# A two-helix minibinder against a Synechocystis chromosome segregation ATPase

A tryptophan on a long helix was the landmark of this site on the Synechocystis chromosome segregation ATPase, of which the sequence below may be a single domain. Charged residues flanked it, and strands, loops and leucine-bearing helices lay nearby. The binder was an 84-residue miniprotein with two helices. Every structure and binding outcome here was computed, and none was measured.

Target: MLHFAQITIDQQGNCHQLTVLASCQNHQCWQRSNFTLPLGNPDHWTDGSLVLVQTDADQQVEQIRDGLDWLLEILEIVPNANGFSSDQALSSLVKQEKRRVEAWRQEMAAKNLDLTKRQIELETQRQQLKELELKLQEQIKT

Starting binder: SSSSSEFLKKYGENLAEFLKDIFSRFYENERKSFERMLKKAREFGDKELEEEIKKYYENNMEFYGRLFGLVLTRLGKALASLSS

A model of the two together, with the target as the first chain:
């Protein structure tokens, strides 16, 4: 069974999931879906990346491939009516731009993780100040 | 090839509907992620990062919009020529 999904990594990097957007059974029709599958090894994937996922009959993930690479394959089988018949040149330009966008996405994912870490640090400091405030109030009462 | 025409006749309309739906859901997911990250940058008063996030989002969605739009346009033209 095929699924088109988006990589979801929580802001702390601890939870790795595939958010399924659509599923295709027996190569006939795509249907809208809304469920999650576990992502076993996140090492080559960035939060928000589009992927094509193959599962077995028990919904176990067998294979994950780049979803944009699959879109480029679709582009190769659909004829260009306006005389831009050199799909290799177009495919090469799209692949180059895809790499740049993915690198930028990876950079922004790292910055987002850093922002989350800073938020957690500030909340921790706020809780410590609250505890100190309570201790001071108790000392004043004595 | 004629096998490409037969594939498009059988599956092309469903594929076009699927691509429109997944791009719409992807766009909404990315918009929400962008808004959350922008909110964090604003909470820290980091104007430089705020502008970087906006620039990233605009360029990122422009690329995906062009790619999905290109595929959908070619698919739509191919389907129209097969139906007429």
């Amino acid at each position: 069974m095929l699924h088109f999904a988006q990589i979801t990594i929580d802001q702390q990097g601890n939870c790795h999931q595939l958010t399924v957007l659509a599923s295709c059974q027996n190569h006939q029709c795509w249907q809208r879906s809304n469920f999650t599958l576990p992502l076993g090894n996140p090492d080559h994937w960035t939060d928000g990346s589009l992927v094509l996922v193959q599962t077995d009959a028990d919904q176990q993930v067998e294979q994950i491939r780049d979803g944009l690479d699959w879109l480029l394959e679709i582009l190769e089988i659909v004829p260009n009516a306006n005389g831009f018949s050199s799909d290799q040149a177009l495919s090469s330009l799209v692949k180059q731009e895809k790499r740049r966008v993915e690198a930028w996405r990876q950079e922004m994912a790292a910055k987002n993780l850093d922002l989350t870490k800073r938020q957690i640090e500030l909340e921790t400091q706020r809780q410590q100040l609250k505890e100190l405030e309570l201790k001071l109030q108790e000392q004043i009462k004595t | 090839s004629s096998s490409s025409s037969e594939f498009l006749k059988k599956y092309g309309e469903n594929l076009a509907e699927f691509l429109k739906d997944i791009f719409s859901r992807f766009y909404e997911n990315e918009r929400k992620s962008f808004e959350r990250m922008l909110k964090k940058a604003r909470e820290f008063g980091d104007k430089e990062l705020e502008e970087e996030i906006k620039k990233y989002y605009e360029n990122n969605m422009e690329f995906y919009g062009r790619l999905f739009g290109l595929v959908l346009t070619r698919l739509g033209k191919a389907l129209a020529s097969l139906s007429s």

Each mutant was compared with the parent, the best design up to that point. All replacements were in the binder, and the residues named as their contacts belong to the target.

## Contacts along both binder helices

The first mutant changed glutamate 30 to tyrosine and phenylalanine 63 to serine. Glu30 had hydrogen-bonded to Gln6 and paired with Arg105, while Phe63 had rested against Leu68, Glu97, Lys98 and Val101. Predicted affinity decreased sharply. Tyr30 only grazed Gln6, and Ser63 only grazed Glu97. Lost polar bonds or lost packing could have been responsible.

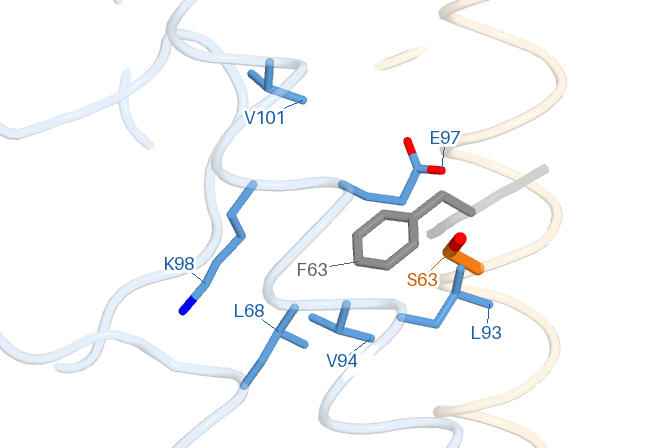
Phenylalanine 63 to serine near target Leu68, Glu97 and Val101, with the old side chain gray, the new one orange and the target's residues blue. Dashes in these pictures mark polar contacts in a single prediction; the description keeps to bonds found in a majority of the models.

Arginine 74 to asparagine replaced a residue that touched Leu75 and Asn80 and formed a salt bridge with Asp87. The modelled interaction got weaker. Asn74 kept only Leu75, probably because a short, neutral amide lacked arginine's reach and charge.

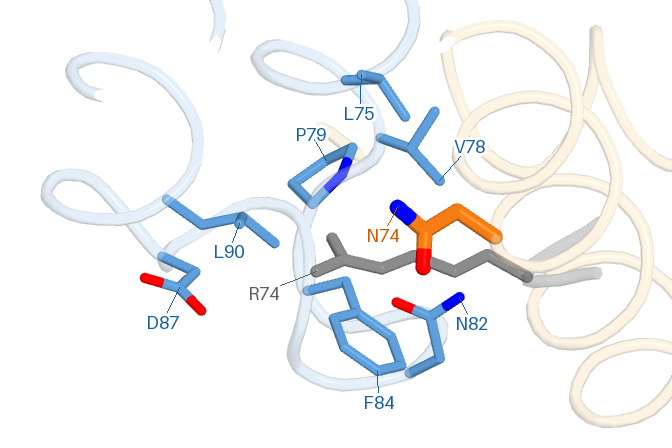
Arginine 74 to asparagine, with target Leu75 and Asp87.

Leucine 8 to serine, phenylalanine 26 to glycine and alanine 41 to glycine came together. Phe26 had packed against Gln6 and Leu50, while Leu8 brushed Pro79 and Ala41 brushed Leu115. This mutant came out far behind in the prediction, with no reliable placement on the target. Removing the ring may have left a cavity, and the glycines may have loosened the helix.

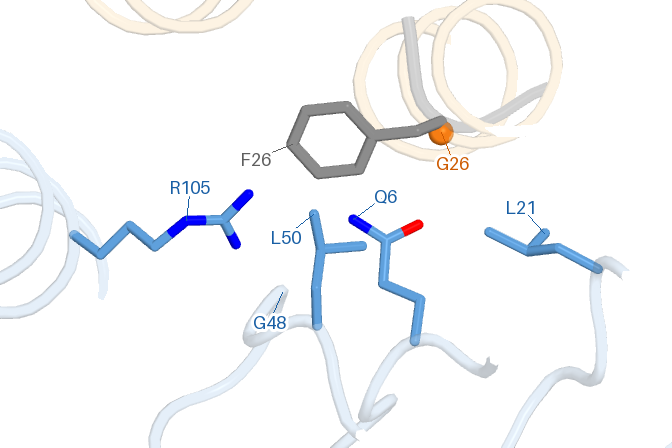
Phenylalanine 26 to glycine, with target Gln6 and Leu50.

## The Trp30 loop and the Leu75 patch

Binder Asn14 lay against Cys29 and hydrogen-bonded to the backbone of Trp30. With asparagine 14 to leucine, computed binding went down steeply, and no dependable pose emerged. Leucine is similar in size but has no side-chain hydrogen bonding, which suggested that the backbone bond helped locate the helix.

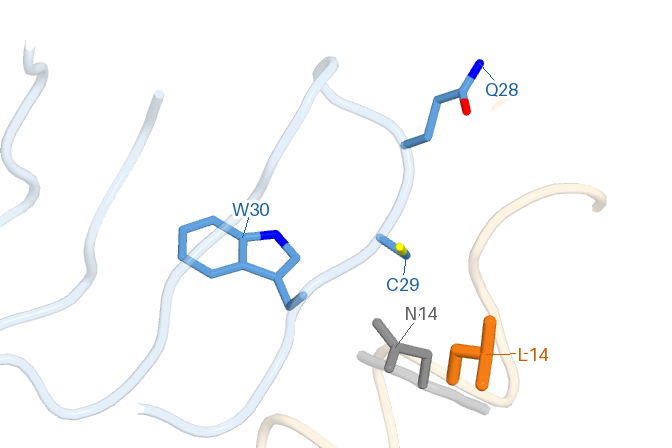
Asparagine 14 to leucine, with target Gln28, Cys29 and Trp30.

Another mutant combined phenylalanine 18 to tyrosine, leucine 70 to valine and arginine 74 to methionine. Phe18 had sat among Phe4, Ala22, Trp30 and Trp70, Leu70 against Leu75 and Leu90, and Arg74 against Leu75, Asn80 and Asp87. By the model, it was less likely to bind. Tyr18 now lay along Trp30, Gln31 and Arg32, Val70 made only glancing contacts, and Met74 touched Ile77. Losing arginine again was one plausible cause.

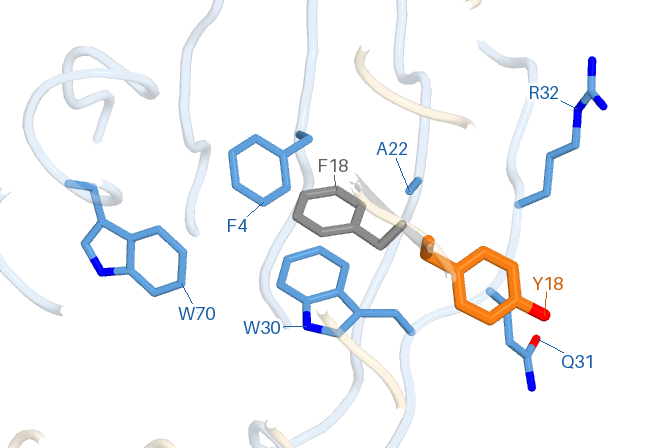
Phenylalanine 18 to tyrosine, with target Phe4, Trp30 and Trp70.

Leucine 70 to lysine put a charge where the binder met Leu75 and Leu90. Predicted affinity was essentially unchanged, and the parent was kept. Lys70 still touched Leu90, perhaps packing with its hydrocarbon stem while the amine stayed solvated.

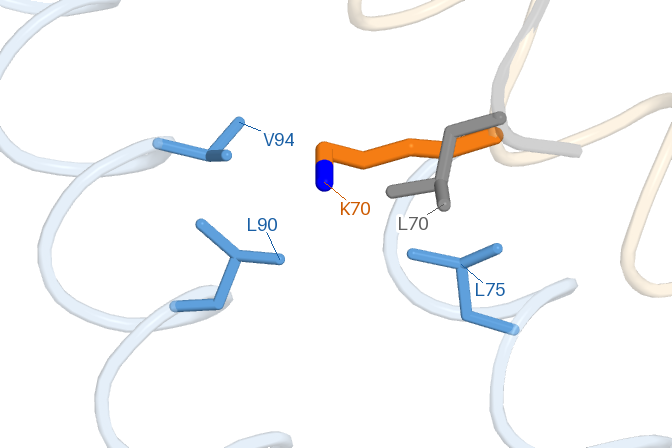
Leucine 70 to lysine, with target Leu75 and Leu90.

## The strands and Asp47

Arginine 25 to glutamine was paired with serine 33 to arginine. Arg25 had hydrogen-bonded to the backbones of Leu21 and Ser33, close to the like charge of Arg32; the binder's own Ser33 had no stable partner. The pair came out ahead in the prediction and became the parent. Gln25 packed against Leu21 and Arg32, and Arg33 formed a salt bridge with Asp47. Positive charge had moved from beside an arginine to beside an aspartate, a likely benefit, although neither replacement was tested alone.

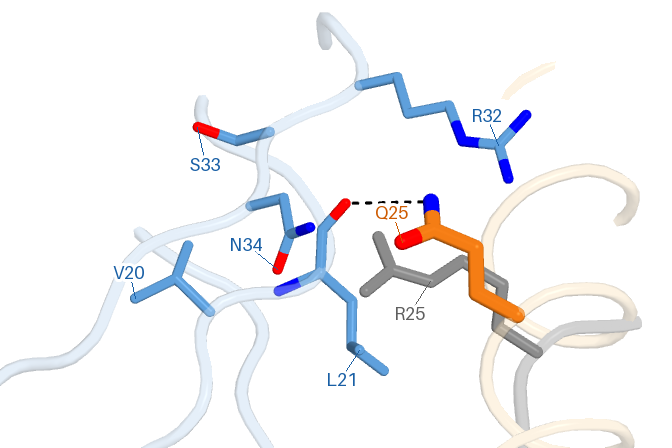
Arginine 25 to glutamine, with target Leu21, Arg32 and Ser33.

## The Trp104 helix and Gln28

Asparagine 59 to lysine and phenylalanine 63 to tyrosine altered neighbors of target Trp104; in this parent, Phe63 also touched Leu68 and Val101. The modelled interaction got much weaker. Lys59 gained a salt bridge with Glu107, but Tyr63 retained only Trp104. Its hydroxyl may have fitted poorly beside the aliphatic residues.

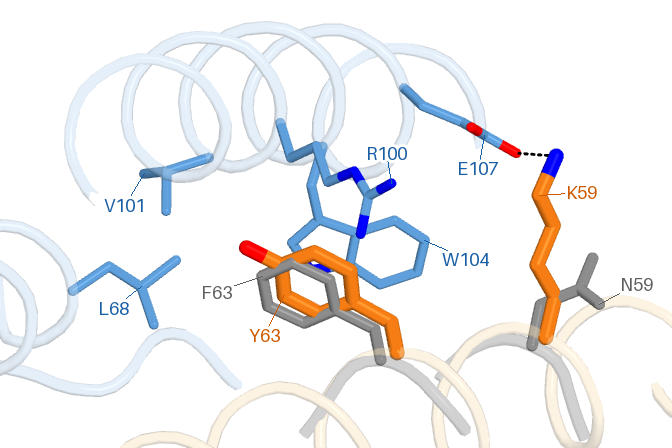
Asparagine 59 to lysine and phenylalanine 63 to tyrosine, with target Val101, Trp104 and Glu107.

Glutamate 52 to glutamine and arginine 66 to valine removed charges. Glu52 had paired with Arg118 while lying near Asp114, and Arg66 had been close to Arg100. Computed binding went down. Gln52 scarcely reached Lys111, and Val66 had no consistent contact. The lost salt bridge may have outweighed any relief from repulsion.

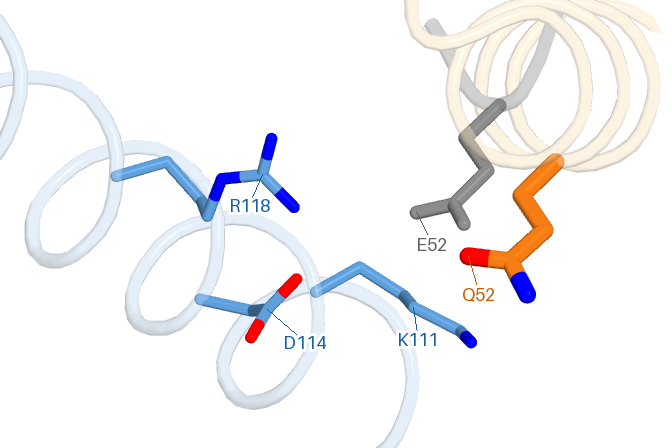
Glutamate 52 to glutamine, with target Lys111, Asp114 and Arg118.

Tyrosine 11 to arginine exchanged a residue that both packed against Gln28 and hydrogen-bonded to it. The result was a large decrease in predicted affinity. Arg11 bonded to the backbone of His27 instead, apparently a poor substitute for a flat ring seated on Gln28.

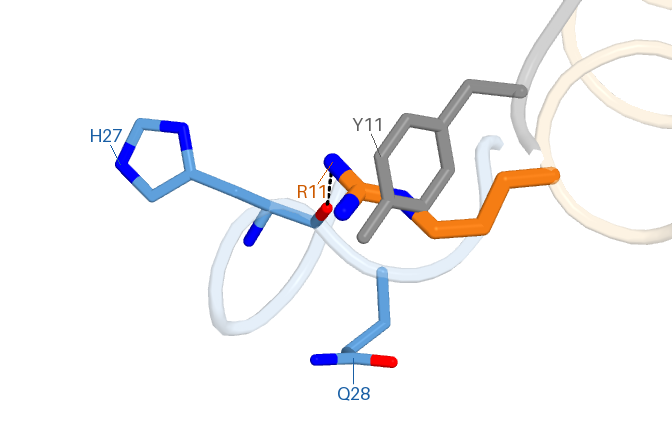
Tyrosine 11 to arginine, with target His27 and Gln28.

Binder Tyr56 spanned Trp104, Lys111 and Leu115. Changing tyrosine 56 to glutamate made binding less likely, by the model. Glu56 touched and hydrogen-bonded to Trp104 but lost the other partners, suggesting that broad coverage of this helix mattered.

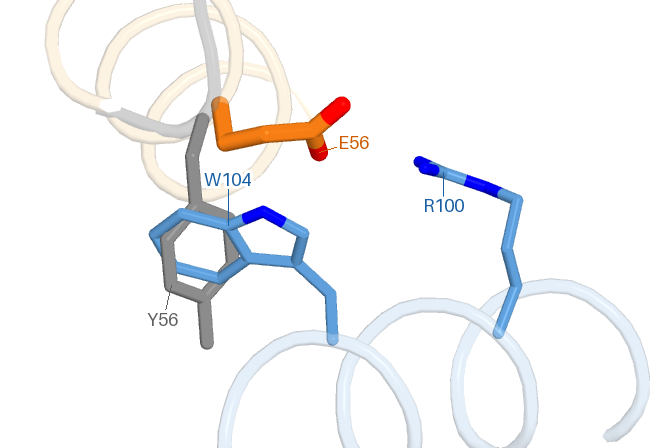
Tyrosine 56 to glutamate, with target Arg100 and Trp104 and the old binder overlaid on the new pose.

Tyrosine 11 to arginine and tyrosine 56 to glutamate were then combined with phenylalanine 63 to asparagine, replacing the rings that met Gln28 and the Trp104 helix. In the prediction, this fell far behind the parent. Arg11 hardly touched Gln28, Glu56 paired with Lys111 but approached Glu107, and Asn63 kept only Trp104. Binder Asn14 also lost its backbone bond. Arg11 could have sufficed to explain a drop this large.

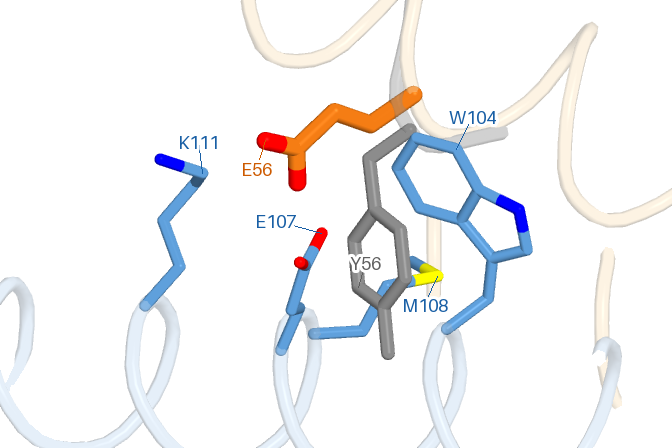
Tyrosine 56 to glutamate, with target Trp104, Glu107 and Lys111 and the old binder overlaid on the new pose.

Asparagine 59 to lysine, at a position touching Trp104, was next made alone. The modelled interaction weakened. Lys59 still touched Trp104, so its contacts offered no clear explanation. The larger loss in the earlier pair suggested that Tyr63 had added a cost.

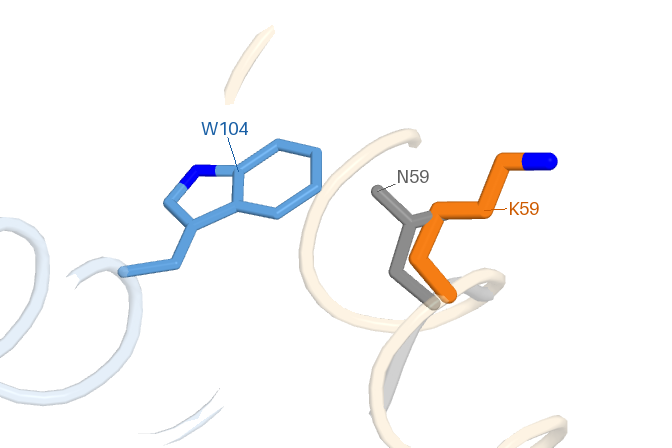
Asparagine 59 to lysine, with target Trp104 and the old binder overlaid on the new pose.

## Phe4, Gln119 and the intervening surface

One mutant carried isoleucine 22 to valine, lysine 40 to valine and phenylalanine 44 to alanine. Ile22 had touched Phe4, Lys40 had skimmed Gln11 and Gln119, and Phe44 had covered Leu122, Glu123 and Arg126. Predicted affinity increased, and all three were carried forward. Val22 met Phe4 and Leu21, Val40 met Gln119, and Ala44 kept Leu122. Smaller side chains may have let the helix settle better, though the contributions could not be separated.

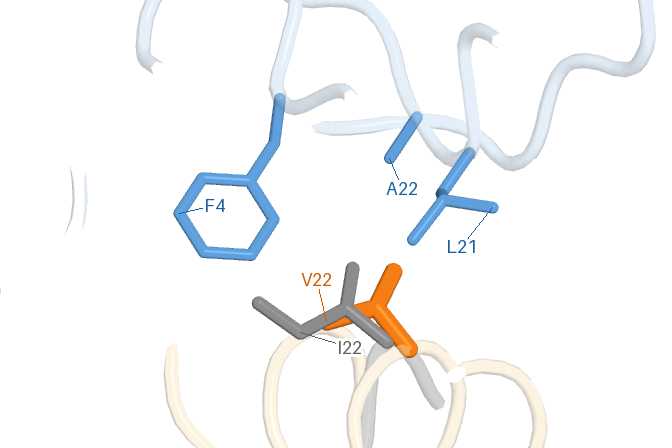
Isoleucine 22 to valine, with target Phe4, Leu21 and Ala22.

Leucine 8 to methionine, tyrosine 11 to isoleucine and arginine 33 to glutamine followed. The old residues had engaged Pro79, Gln28 and the Asp47–Gly48 loop, respectively. Computed binding went far down, leaving no trustworthy pose. Isoleucine could not supply tyrosine's hydrogen bond, nor glutamine the salt bridge, and either loss may have contributed.

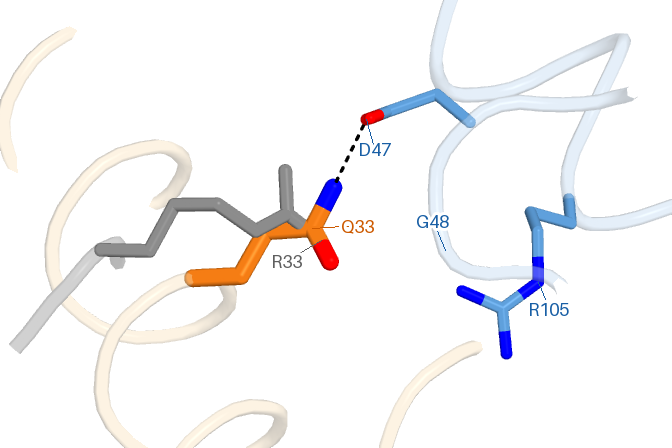
Arginine 33 to glutamine, with target Asp47 and Gly48.

Phenylalanine 63 to asparagine, by itself, replaced the ring touching Leu68, Val101 and Trp104. The prediction came out about level, and the parent stayed. Asn63 held only Trp104, while binder Glu52 gained a salt bridge with Lys111, possibly compensating. The ring thus appeared dispensable here, despite the earlier losses in combinations.

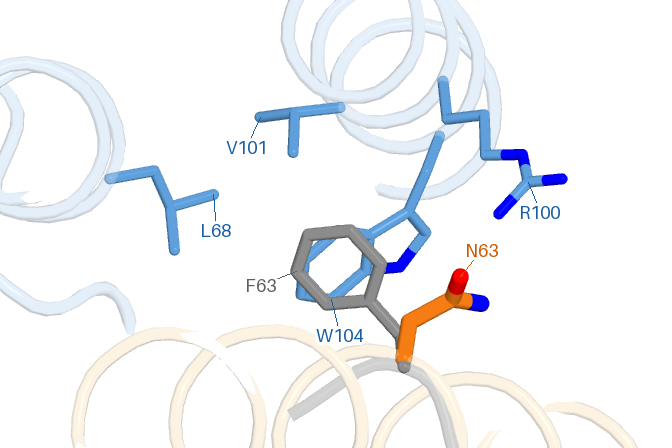
Phenylalanine 63 to asparagine, with target Leu68, Val101 and Trp104.

Phenylalanine 18 to valine shrank the residue among Phe4, Ala22, Trp30 and Trp70. The modelled interaction got stronger, making this the new parent. Val18 touched Trp30 and Gln31, while binder Leu15 gained Trp30 and binder Leu19 gained Trp70. A ring here, whether phenylalanine or tyrosine, may have kept its neighbors from those tryptophans.

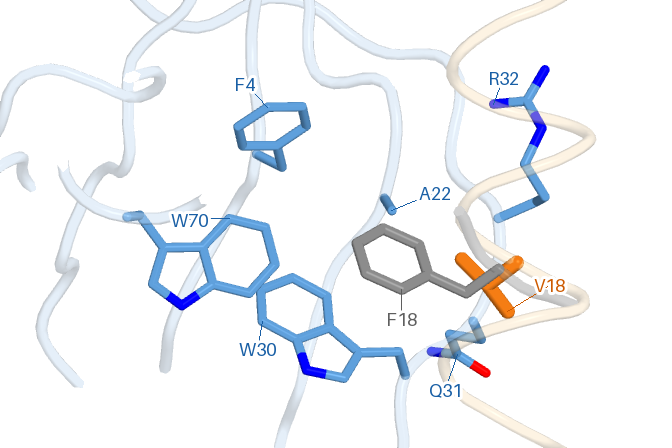
Phenylalanine 18 to valine, with target Trp30, Gln31 and Trp70.

Methionine 37 to tryptophan and valine 40 to isoleucine enlarged residues that both lay against Gln119. Computed binding held roughly steady, and neither was adopted. Trp37 added Asn112, Leu115 and a side-chain hydrogen bond to Gln119, but Ile40 merely brushed Leu122. Contacts lost elsewhere may have offset the gains.

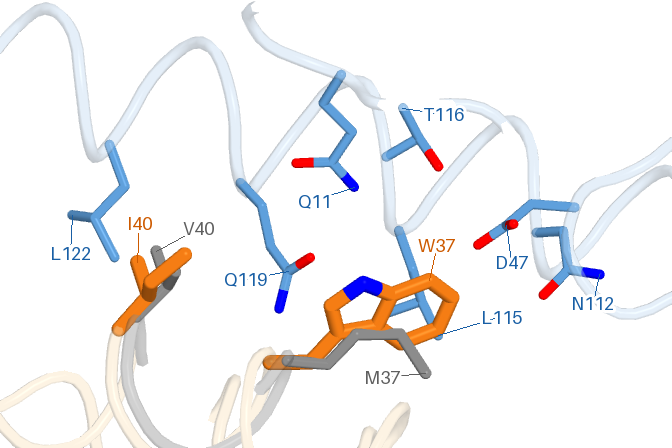
Methionine 37 to tryptophan and valine 40 to isoleucine, with target Asn112, Leu115 and Gln119.

Asparagine 14 to tyrosine, valine 40 to glutamate and leucine 49 to isoleucine replaced partners of Trp30, Gln119 and Arg118, respectively. Predicted affinity decreased. The binder shifted, with Glu40 bonding to Gln11, Ile49 touching Leu115 and Tyr14 finding no lasting partner. Binder Tyr11 also lost its bond to Gln28. As with Leu14, the missing link to the Trp30 backbone was a likely factor.

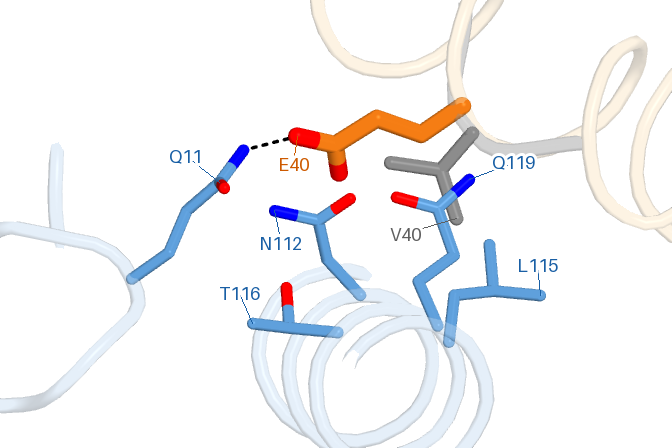
Valine 40 to glutamate, with target Gln11 and Gln119 and the old binder overlaid on the new pose.

## The whole interface

The best design carried Val18, Val22, Gln25, Arg33, Val40 and Ala44. It came out far ahead of the start in the prediction, with a confidently modelled interface.

Final binder: SSSSSEFLKKYGENLAEVLKDVFSQFYENERKRFERMLKVAREAGDKELEEEIKKYYENNMEFYGRLFGLVLTRLGKALASLSS

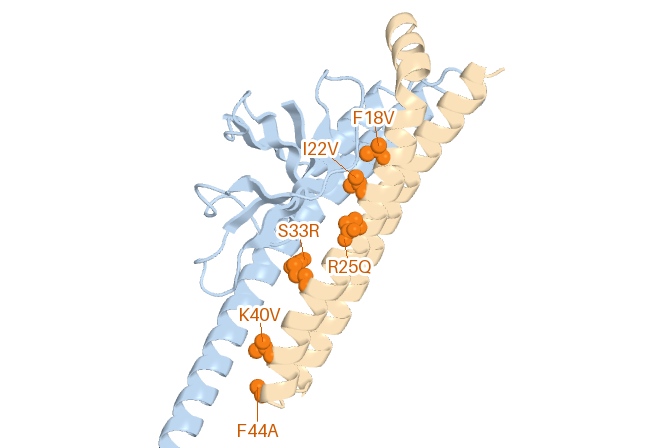
The final complex, with the target pale blue, the binder pale orange and side chains that differ from the start as orange spheres.

The predictions favored precise polar contacts at the target's Gln28–Trp30 loop, supplied by binder Tyr11 and Asn14, with a small hydrophobic residue at binder position 18. Along the target's long helix they favored Tyr56 and Asn59 from the binder against Trp104. At binder position 74, beside target Leu75, arginine fared best.

Evidence from combined replacements supported a neutral binder residue 25 near target Arg32, binder Arg33 opposite target Asp47, and binder Glu52 opposite target Lys111 and Arg118. It also favored keeping the binder's Phe26 and Glu30 at target Gln6, with compact side chains at binder positions 22, 40 and 44. Binder positions 63 and 70 tolerated asparagine and lysine, respectively.

The predictions argued against giving up the loop's hydrogen-bond partners, crowding target Trp30 with a ring at binder position 18, and placing charges at binder positions 56 or 59 beside target Trp104.